Student: The target is a response regulator receiver domain protein from Leptospira: MEKLKSDVSIHLGIFDFNMPGLSGINLIRETKKIIKNPKFKLLVLSVEDKPEIISNALFNGADAWMIKPFNNEQLIKQVTELFGSDASL

The starting nanobody, numbered sequentially, is: QVQLVQSGGGLVQAGGSLRLSCAASVRGFSVLSLGWYRQAPGKQRELVADIDDDGLPDYADSGKGRFTISRDNAKNTVYLQMNRLKPEDTAVYYCHALLSNDIYRIAWGQGTQVTVSS

Predicted structure:
């Protein structure tokens, strides 16, 4: 949290939640309140696959959700697509 | 590639009507749903209406019976017809798309102001 707040060049945050609950949703929401960079994208990684949990996270500030397991090629592809032509990673 | 461009909105007197439009440009994703959220000053975003990939609409209680969501597949555009508007409908209205491929993703339109005067 503090590192993301102090570095305006950060374009990607990754939250790795094993079992996100209400505290995970609150963290997503607070991160988006603090980081005002319009290019900042928040990606959630989780084994959780229930649509209502995923949808709740996306509506509360997550930009994408990846269901584990996945390989490095899948991760790189999805990060690239999340930023489209303006990716800076 | 995902872009949602909203149009419509503005100032209307109570009892009036507005139609919001959202043109979606989506490549590489399945569109699981399209819909509208709104946010009034000092409040959290709330659902207004949603339409899933089978075309089944869902309405929040606040607009039920007054609002109609629809889509035009030829134009890839979703509409929200808002009738009998009340001052409490004043908010910024956001189009959204719930998207899926190897991940789940949400896209938002830029938002449009709806102001209902008494």
């Amino acid at each position: 949290m503090e590192k993301l707040k102090s570095d305006v060049s950060i374009h990607l945050g990754i939250f790795d939640f094993n079992m996100p609950g209400l505290s995970g949703i609150n963290l997503i929401r607070e991160t988006k309140k603090i980081i005002k960079n319009p290019k900042f994208k928040l990606l959630v990684l989780s084994v959780e696959d229930k649509p209502e949990i995923i949808s709740n996270a996306l509506f509360n500030g997550a930009d994408a959700w990846m269901i584990k397991p996945f390989n490095n090629e899948q991760l790189i592809k999805q990060v690239t697509e999340l930023f489209g032509s303006d990716a800076s990673l | 590639q995902v872009q949602l461009v909203q149009s419509g909105g503005g100032l209307v007197q109570a009892g009036g009507s507005l139609r919001l439009s959202c043109a979606a440009s989506v490549r590489g994703f399945s569109v699981l749903s399209l819909g509208w959220y709104r946010q009034a000053p000092g409040k959290q975003r709330e659902l207004v209406a949603d339409i899933d990939d089978d075309g089944l609409p869902d309405y929040a209680d606040s607009g039920k019976g007054r609002f109609t969501i629809s889509r035009d597949n030829a134009k890839n555009t979703v509409y929200l017809q808002m009738n009998r508007l009340k001052p409490e409908d004043t908010a910024v209205y956001y189009c959204h798309a719930l998207l899926s491929n190897d991940i789940y993703r949400i896209a938002w339109g830029q938002g449009t102001q709806v102001t209902v005067s008494s």

Tutor: All structures and outcomes here are computed, not measured, with each mutation judged by how a model rates the predicted interface.

Student: What happens with proline in place of the binder's Ile103, arginine in place of Tyr104 and aspartate in place of Arg105?

Tutor: This CDR3 mutant ranks lower than the starting template, and the model cannot place it reliably. In the template, Ile103 rests against the target's Met66 and Gln78, while Tyr104 meets its Ile54 and Ile67 and forms a backbone-to-backbone hydrogen bond with its Trp65. Proline might distort that pairing.

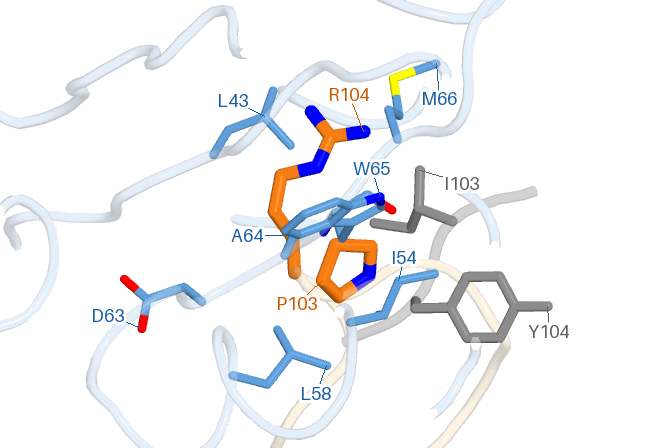
Proline at 103 and arginine at 104, overlaid on the template's pose near target Trp65 and Met66, with old side chains gray, new ones orange and target residues blue. Each close-up shows one of several predicted models, with close polar atoms joined by dashes; the text goes by what most predictions agree on, which may be fewer bonds.

Student: And methionine in place of Phe29, leucine in place of Asn101 and tryptophan in place of Tyr104?

Tutor: It comes out behind, with an uncertain pose. Phe29 in CDR1 and Asn101 in CDR3 only graze the target, so suspicion falls on the bulkier ring at 104, though nothing isolates it.

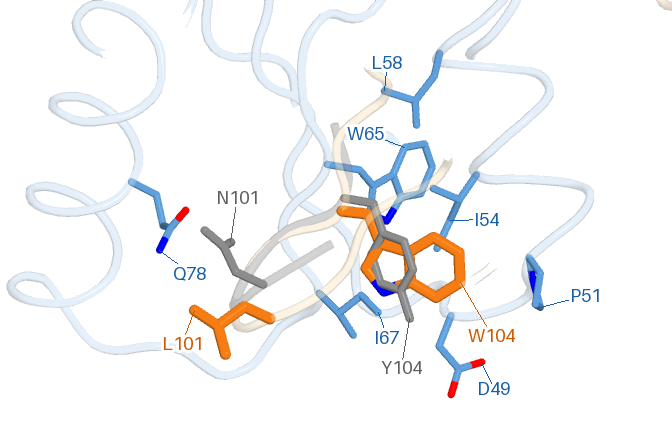
Tryptophan at 104 and leucine at 101, with target Ile54, Trp65 and Gln78.

Student: What about alanine in place of Leu98, phenylalanine in place of Ile103 and arginine in place of Tyr104?

Tutor: That underperforms in silico and lacks a dependable pose. Arginine may be ill suited to the target's nonpolar Ile54 and Ile67, but the other mutations could matter too.

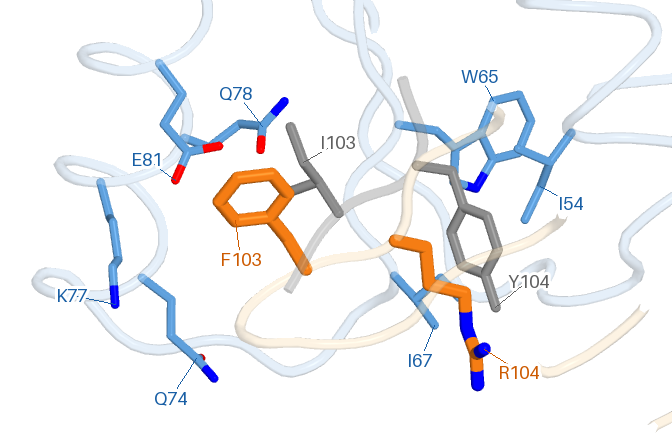
Phenylalanine at 103 and arginine at 104, with target Ile54, Ile67 and Gln78.

Student: Aspartate in place of Asn101, glutamate in place of Asp102 and tryptophan in place of Ile103?

Tutor: Inferior by the score, with no trustworthy placement. Tryptophan might crowd the spot by the target's Met66, or the added negative charge might repel its Glu81.

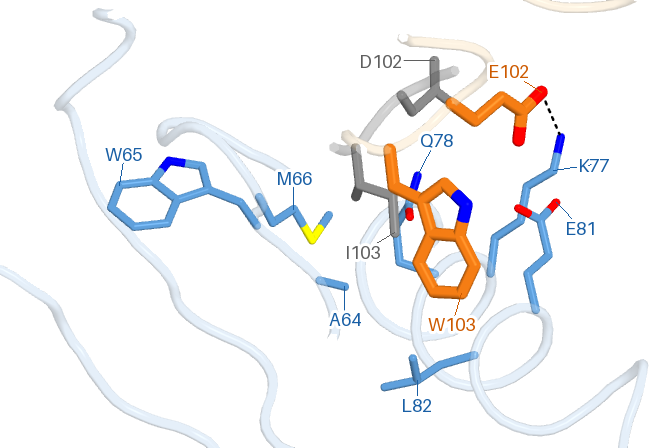
Tryptophan at 103 and glutamate at 102, with target Met66, Lys77 and Gln78.

Student: How about phenylalanine in place of His96, threonine in place of Asn101 and tyrosine in place of Arg105?

Tutor: It ranks lower. His96 lies against the target's Phe59 in the template, but the mutant's position is too doubtful to say what replaces that contact.

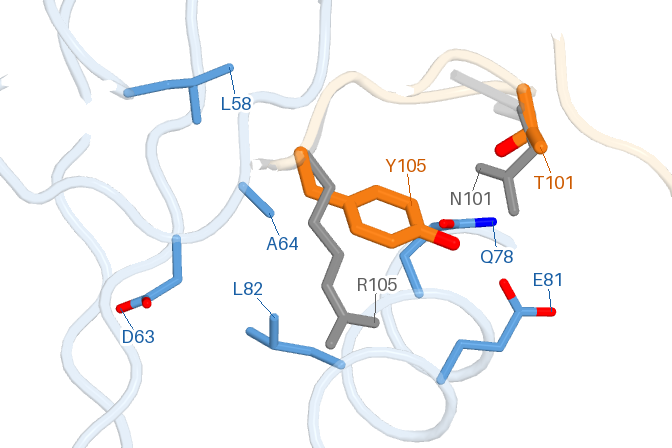
Tyrosine at 105 and threonine at 101, with target Gln78, Glu81 and Leu82.

Student: What does tryptophan in place of Arg105 do alone?

Tutor: The mutant falls behind in the prediction and has no clear pose. Arg105 only brushes the target, but the acidic Asp63 and Glu81 are among the residues it reaches, so its positive charge may help.

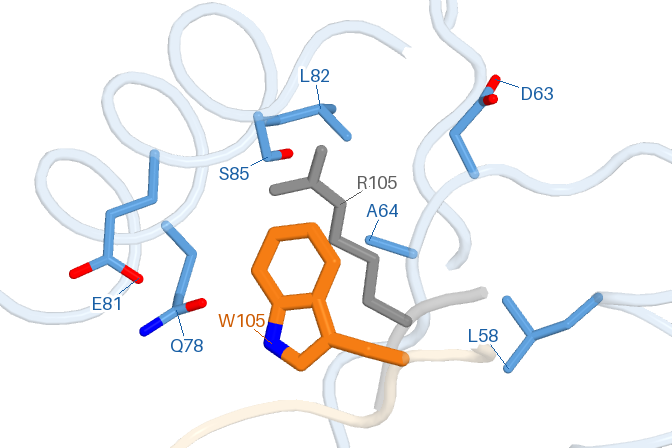
Tryptophan at 105, with target Asp63, Glu81 and Leu82.

Student: And tyrosine in place of Asn101?

Tutor: This underperforms, again without a reliable placement. Asn101 merely skims the target's Gln78, so the contacts don't explain the drop.

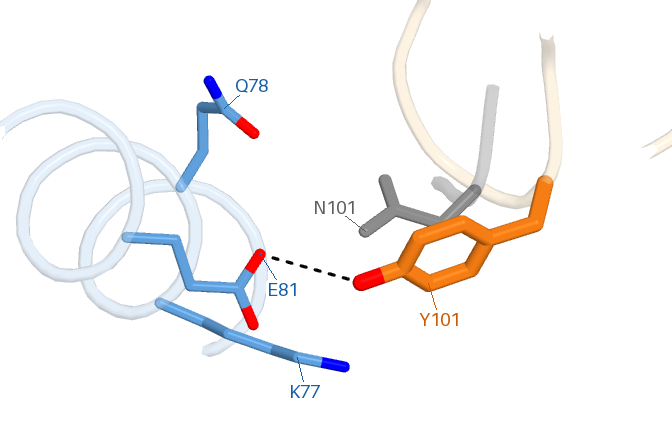
Tyrosine at 101, with target Lys77, Gln78 and Glu81.

Student: Glycine in place of Leu98, methionine in place of Asn101 and phenylalanine in place of Tyr104?

Tutor: It is inferior by the score, and its pose is unresolved. Phenylalanine drops only a hydroxyl, while glycine removes a side chain near the target's Ser55 and Leu58; their effects can't be separated.

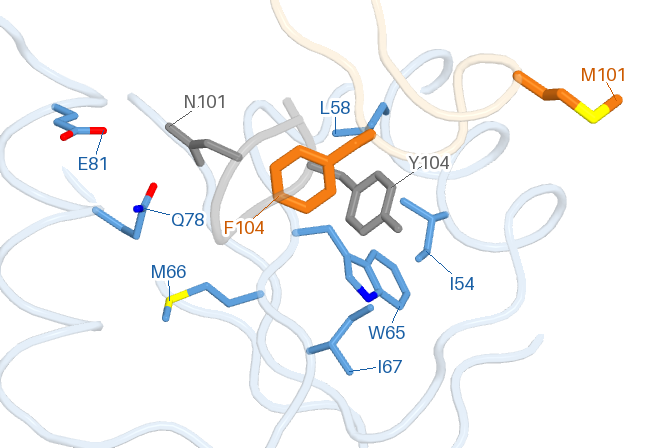
Phenylalanine at 104 and methionine at 101, overlaid on the template's pose near target Trp65 and Gln78.

Student: What about leucine in place of each of Ser33, Ile103 and Ile106?

Tutor: This ranks higher and becomes the template. In CDR1, Leu33 reaches the target's Pro51, where serine made no lasting contact. Leu103 adds the target's Ala64 to Met66 and Gln78, and Leu106 stays against its Leu58 and Phe59.

The pose shifts: the binder's Arg45 meets Phe59 as His96 leaves it, Leu98 meets Pro51, and Asp102 hydrogen-bonds to Gln78. Better nonpolar fit plausibly helps, though no single leucine can be credited.

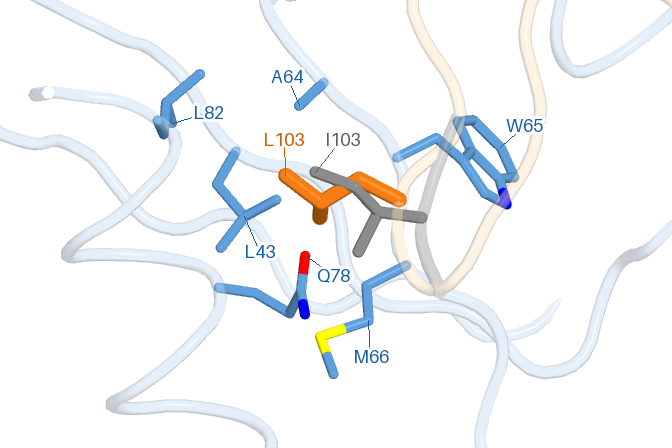
Leucine at 103, with target Ala64, Met66 and Gln78.

Student: Glutamine in place of Tyr104, tryptophan in place of Arg105 and alanine in place of Leu106?

Tutor: That comes out behind. Gln104 keeps the backbone bond to the target's Trp65 but loses tyrosine's packing against it, and Ala106 no longer reaches its Phe59. Trp105 gains the target's Ala64, Leu82 and Leu89, apparently without compensating.

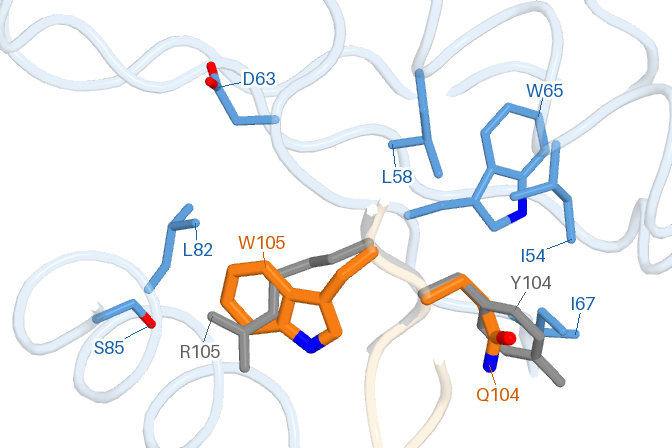
Glutamine at 104 and tryptophan at 105, with target Trp65, Ile67 and Leu82.

Student: What happens with glycine in place of Asp102?

Tutor: It outperforms the template in silico by a wide margin and replaces it. Aspartate's hydrogen bond and packing with the target's Gln78 disappear, yet its neighbors gain. Asn101 now forms a backbone hydrogen bond involving Gln78 and also bonds to the target's Glu81, while Leu103 reaches its Leu82. Glycine probably lets the loop settle more favorably, and removing a negative charge near Glu81 may help.

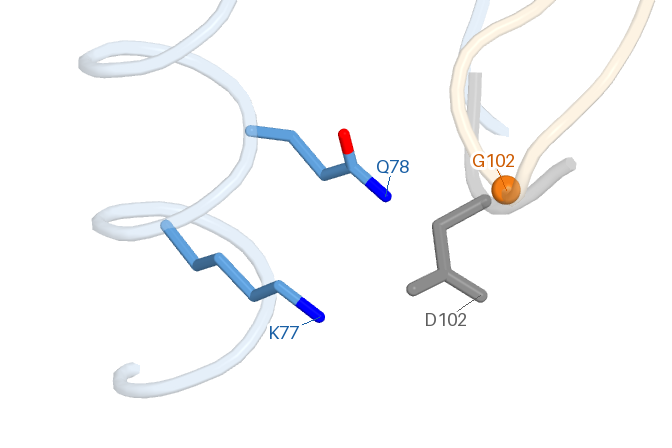
Glycine at 102, with target Lys77 and Gln78.

Student: And leucine in place of Asn101?

Tutor: The mutant ranks lower. Both hydrogen bonds vanish, leaving a faint touch on the target's Gln78, and the binder's Arg105 loses the target's Ala64. Leucine has no polar group to offer Glu81, which likely matters.

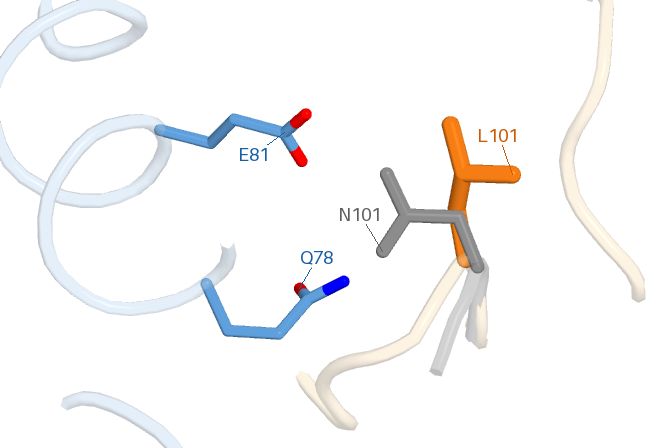
Leucine at 101, with target Gln78 and Glu81.

Student: Isoleucine in place of Leu33, arginine in place of Leu98 and phenylalanine in place of Leu99?

Tutor: It is far inferior by the score, with no credible pose. Leu33 and Leu98 both cover the target's Pro51 in the template, and Leu98 also meets its Ile54. A charge on that nonpolar patch is a plausible but unproven cause.

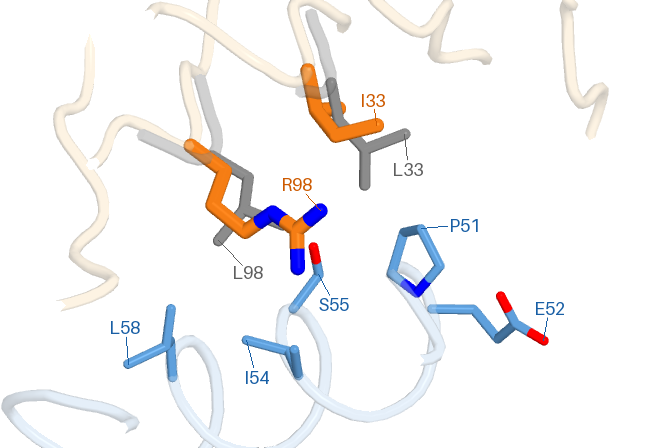
Arginine at 98 and isoleucine at 33, with target Pro51, Ile54 and Ser55.

Student: How about valine in place of Leu32, lysine in place of Asp54 and arginine in place of Asn101?

Tutor: It ranks about level, so the template stays. Val32 gains the target's Pro51, and Lys54 in CDR2 has no stable contact. Arg101 gives up asparagine's hydrogen bonds, but Leu103 picks up a backbone bond involving the target's Gln78, perhaps offsetting the loss.

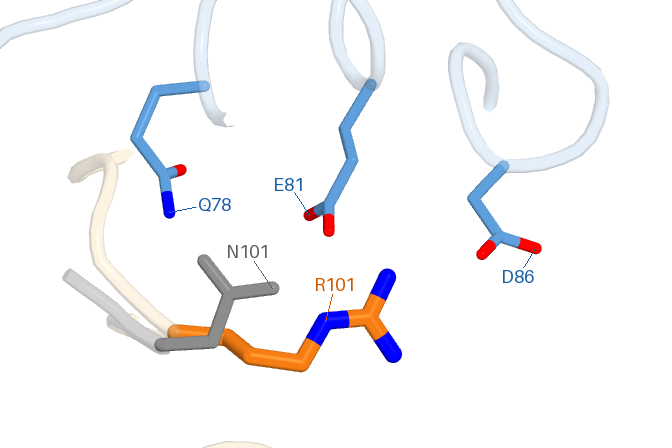
Arginine at 101, with target Gln78, Glu81 and Asp86.

Student: Threonine in place of Asp52, lysine in place of Asp54 and valine in place of Leu99?

Tutor: This comes out ahead, and all three mutations enter the template. Thr52 in CDR2 gains the target's Pro51, and Val99 sits against its Leu89, which leucine only grazed. Leu33 spreads to the target's Glu52 and Ser55, and Arg105 hydrogen-bonds to its Ala87 backbone. Lys54 still has no regular partner, and the credit can't be divided.

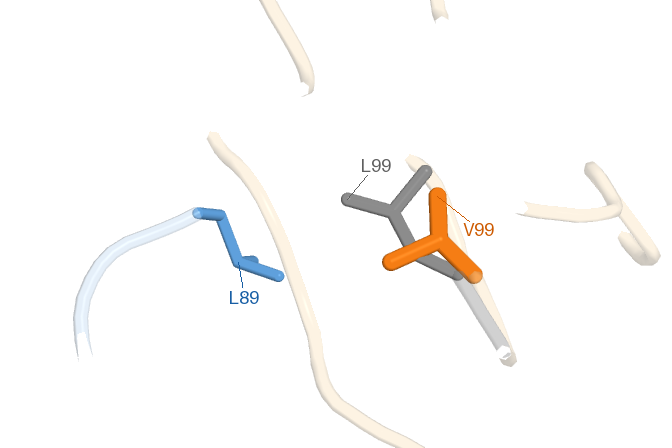
Valine at 99, with target Leu89.

Student: Aspartate in place of Asn101, tyrosine in place of Leu103 and valine in place of Arg105?

Tutor: It underperforms heavily in silico. Asp101 trades its hydrogen bonds for a salt bridge to the target's Lys77. Tyr103 bonds to the target's Glu81 but abandons its Ala64, Met66 and Leu82. Val105 loses arginine's salt bridge to Glu81, bond to Ala87 and contact with Leu89, which the binder's Val2 and Phe29 also leave. The new polar links seem a poor exchange for all that.

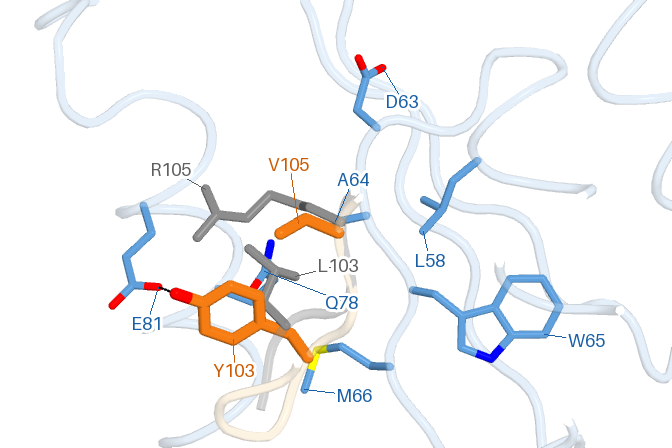
Tyrosine at 103 and valine at 105, with target Ala64, Met66 and Glu81.

Student: And arginine in place of Asn101 alone?

Tutor: The prediction is essentially a tie, and the template keeps asparagine. Arg101 forms a salt bridge with the target's Glu81 while Arg105 loses its own. Leu103 gains a backbone bond involving the target's Gln78, but Leu106 leaves its Ser55. Contacts appear to be traded rather than added.

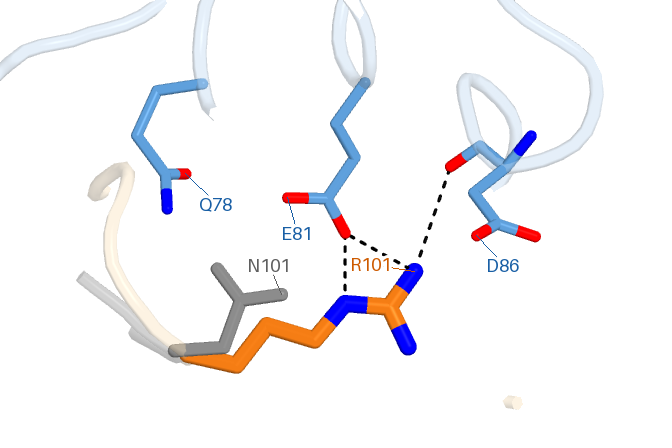
Arginine at 101, with target Gln78, Glu81 and Asp86.

Student: Which design is best overall?

Tutor: The one carrying Leu33, Thr52, Lys54, Val99, Gly102, Leu103 and Leu106 ranks far higher than the start, with a confidently predicted interface: QVQLVQSGGGLVQAGGSLRLSCAASVRGFSVLLLGWYRQAPGKQRELVADITDKGLPDYADSGKGRFTISRDNAKNTVYLQMNRLKPEDTAVYYCHALVSNGLYRLAWGQGTQVTVSS

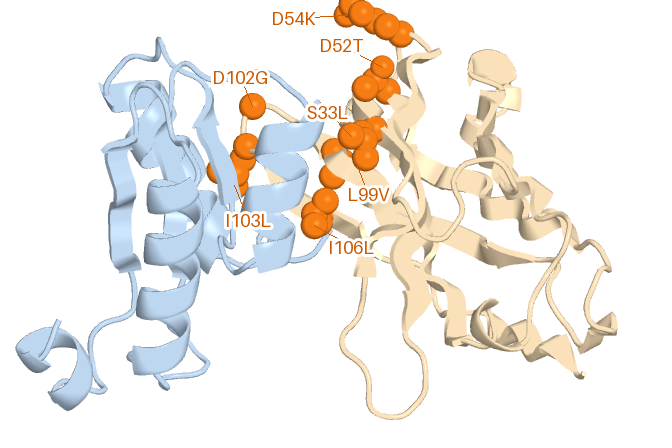
The final complex, with target pale blue, binder pale orange and side chains that differ from the start as orange spheres.

Student: What does this target want from a binder?

Tutor: The predictions favor a CDR3 that pairs its backbone with the target's Trp65, with Tyr104 covering the target's Ile54 and Ile67, and Leu103 fitting against its Ala64, Met66 and Leu82. Beside these, they favor glycine at 102, a hydrogen-bond donor such as asparagine or arginine at 101, and Arg105 near the target's Glu81.

The surrounding contacts are largely nonpolar. The binder's Leu32, Leu33, Thr52 and Leu98 gather around the target's Pro51, and Val2, Phe29 and Val99 around its Leu89. Leu106 and the framework's Tyr37, Arg45 and Trp108 cover its Phe59.

Single mutations argue against aspartate at 102, leucine or tyrosine at 101, and tryptophan at 105. Aromatics at 103, replacing Tyr104, arginine at 98 and alanine at 106 also look unfavorable, though that evidence comes only from combined mutations.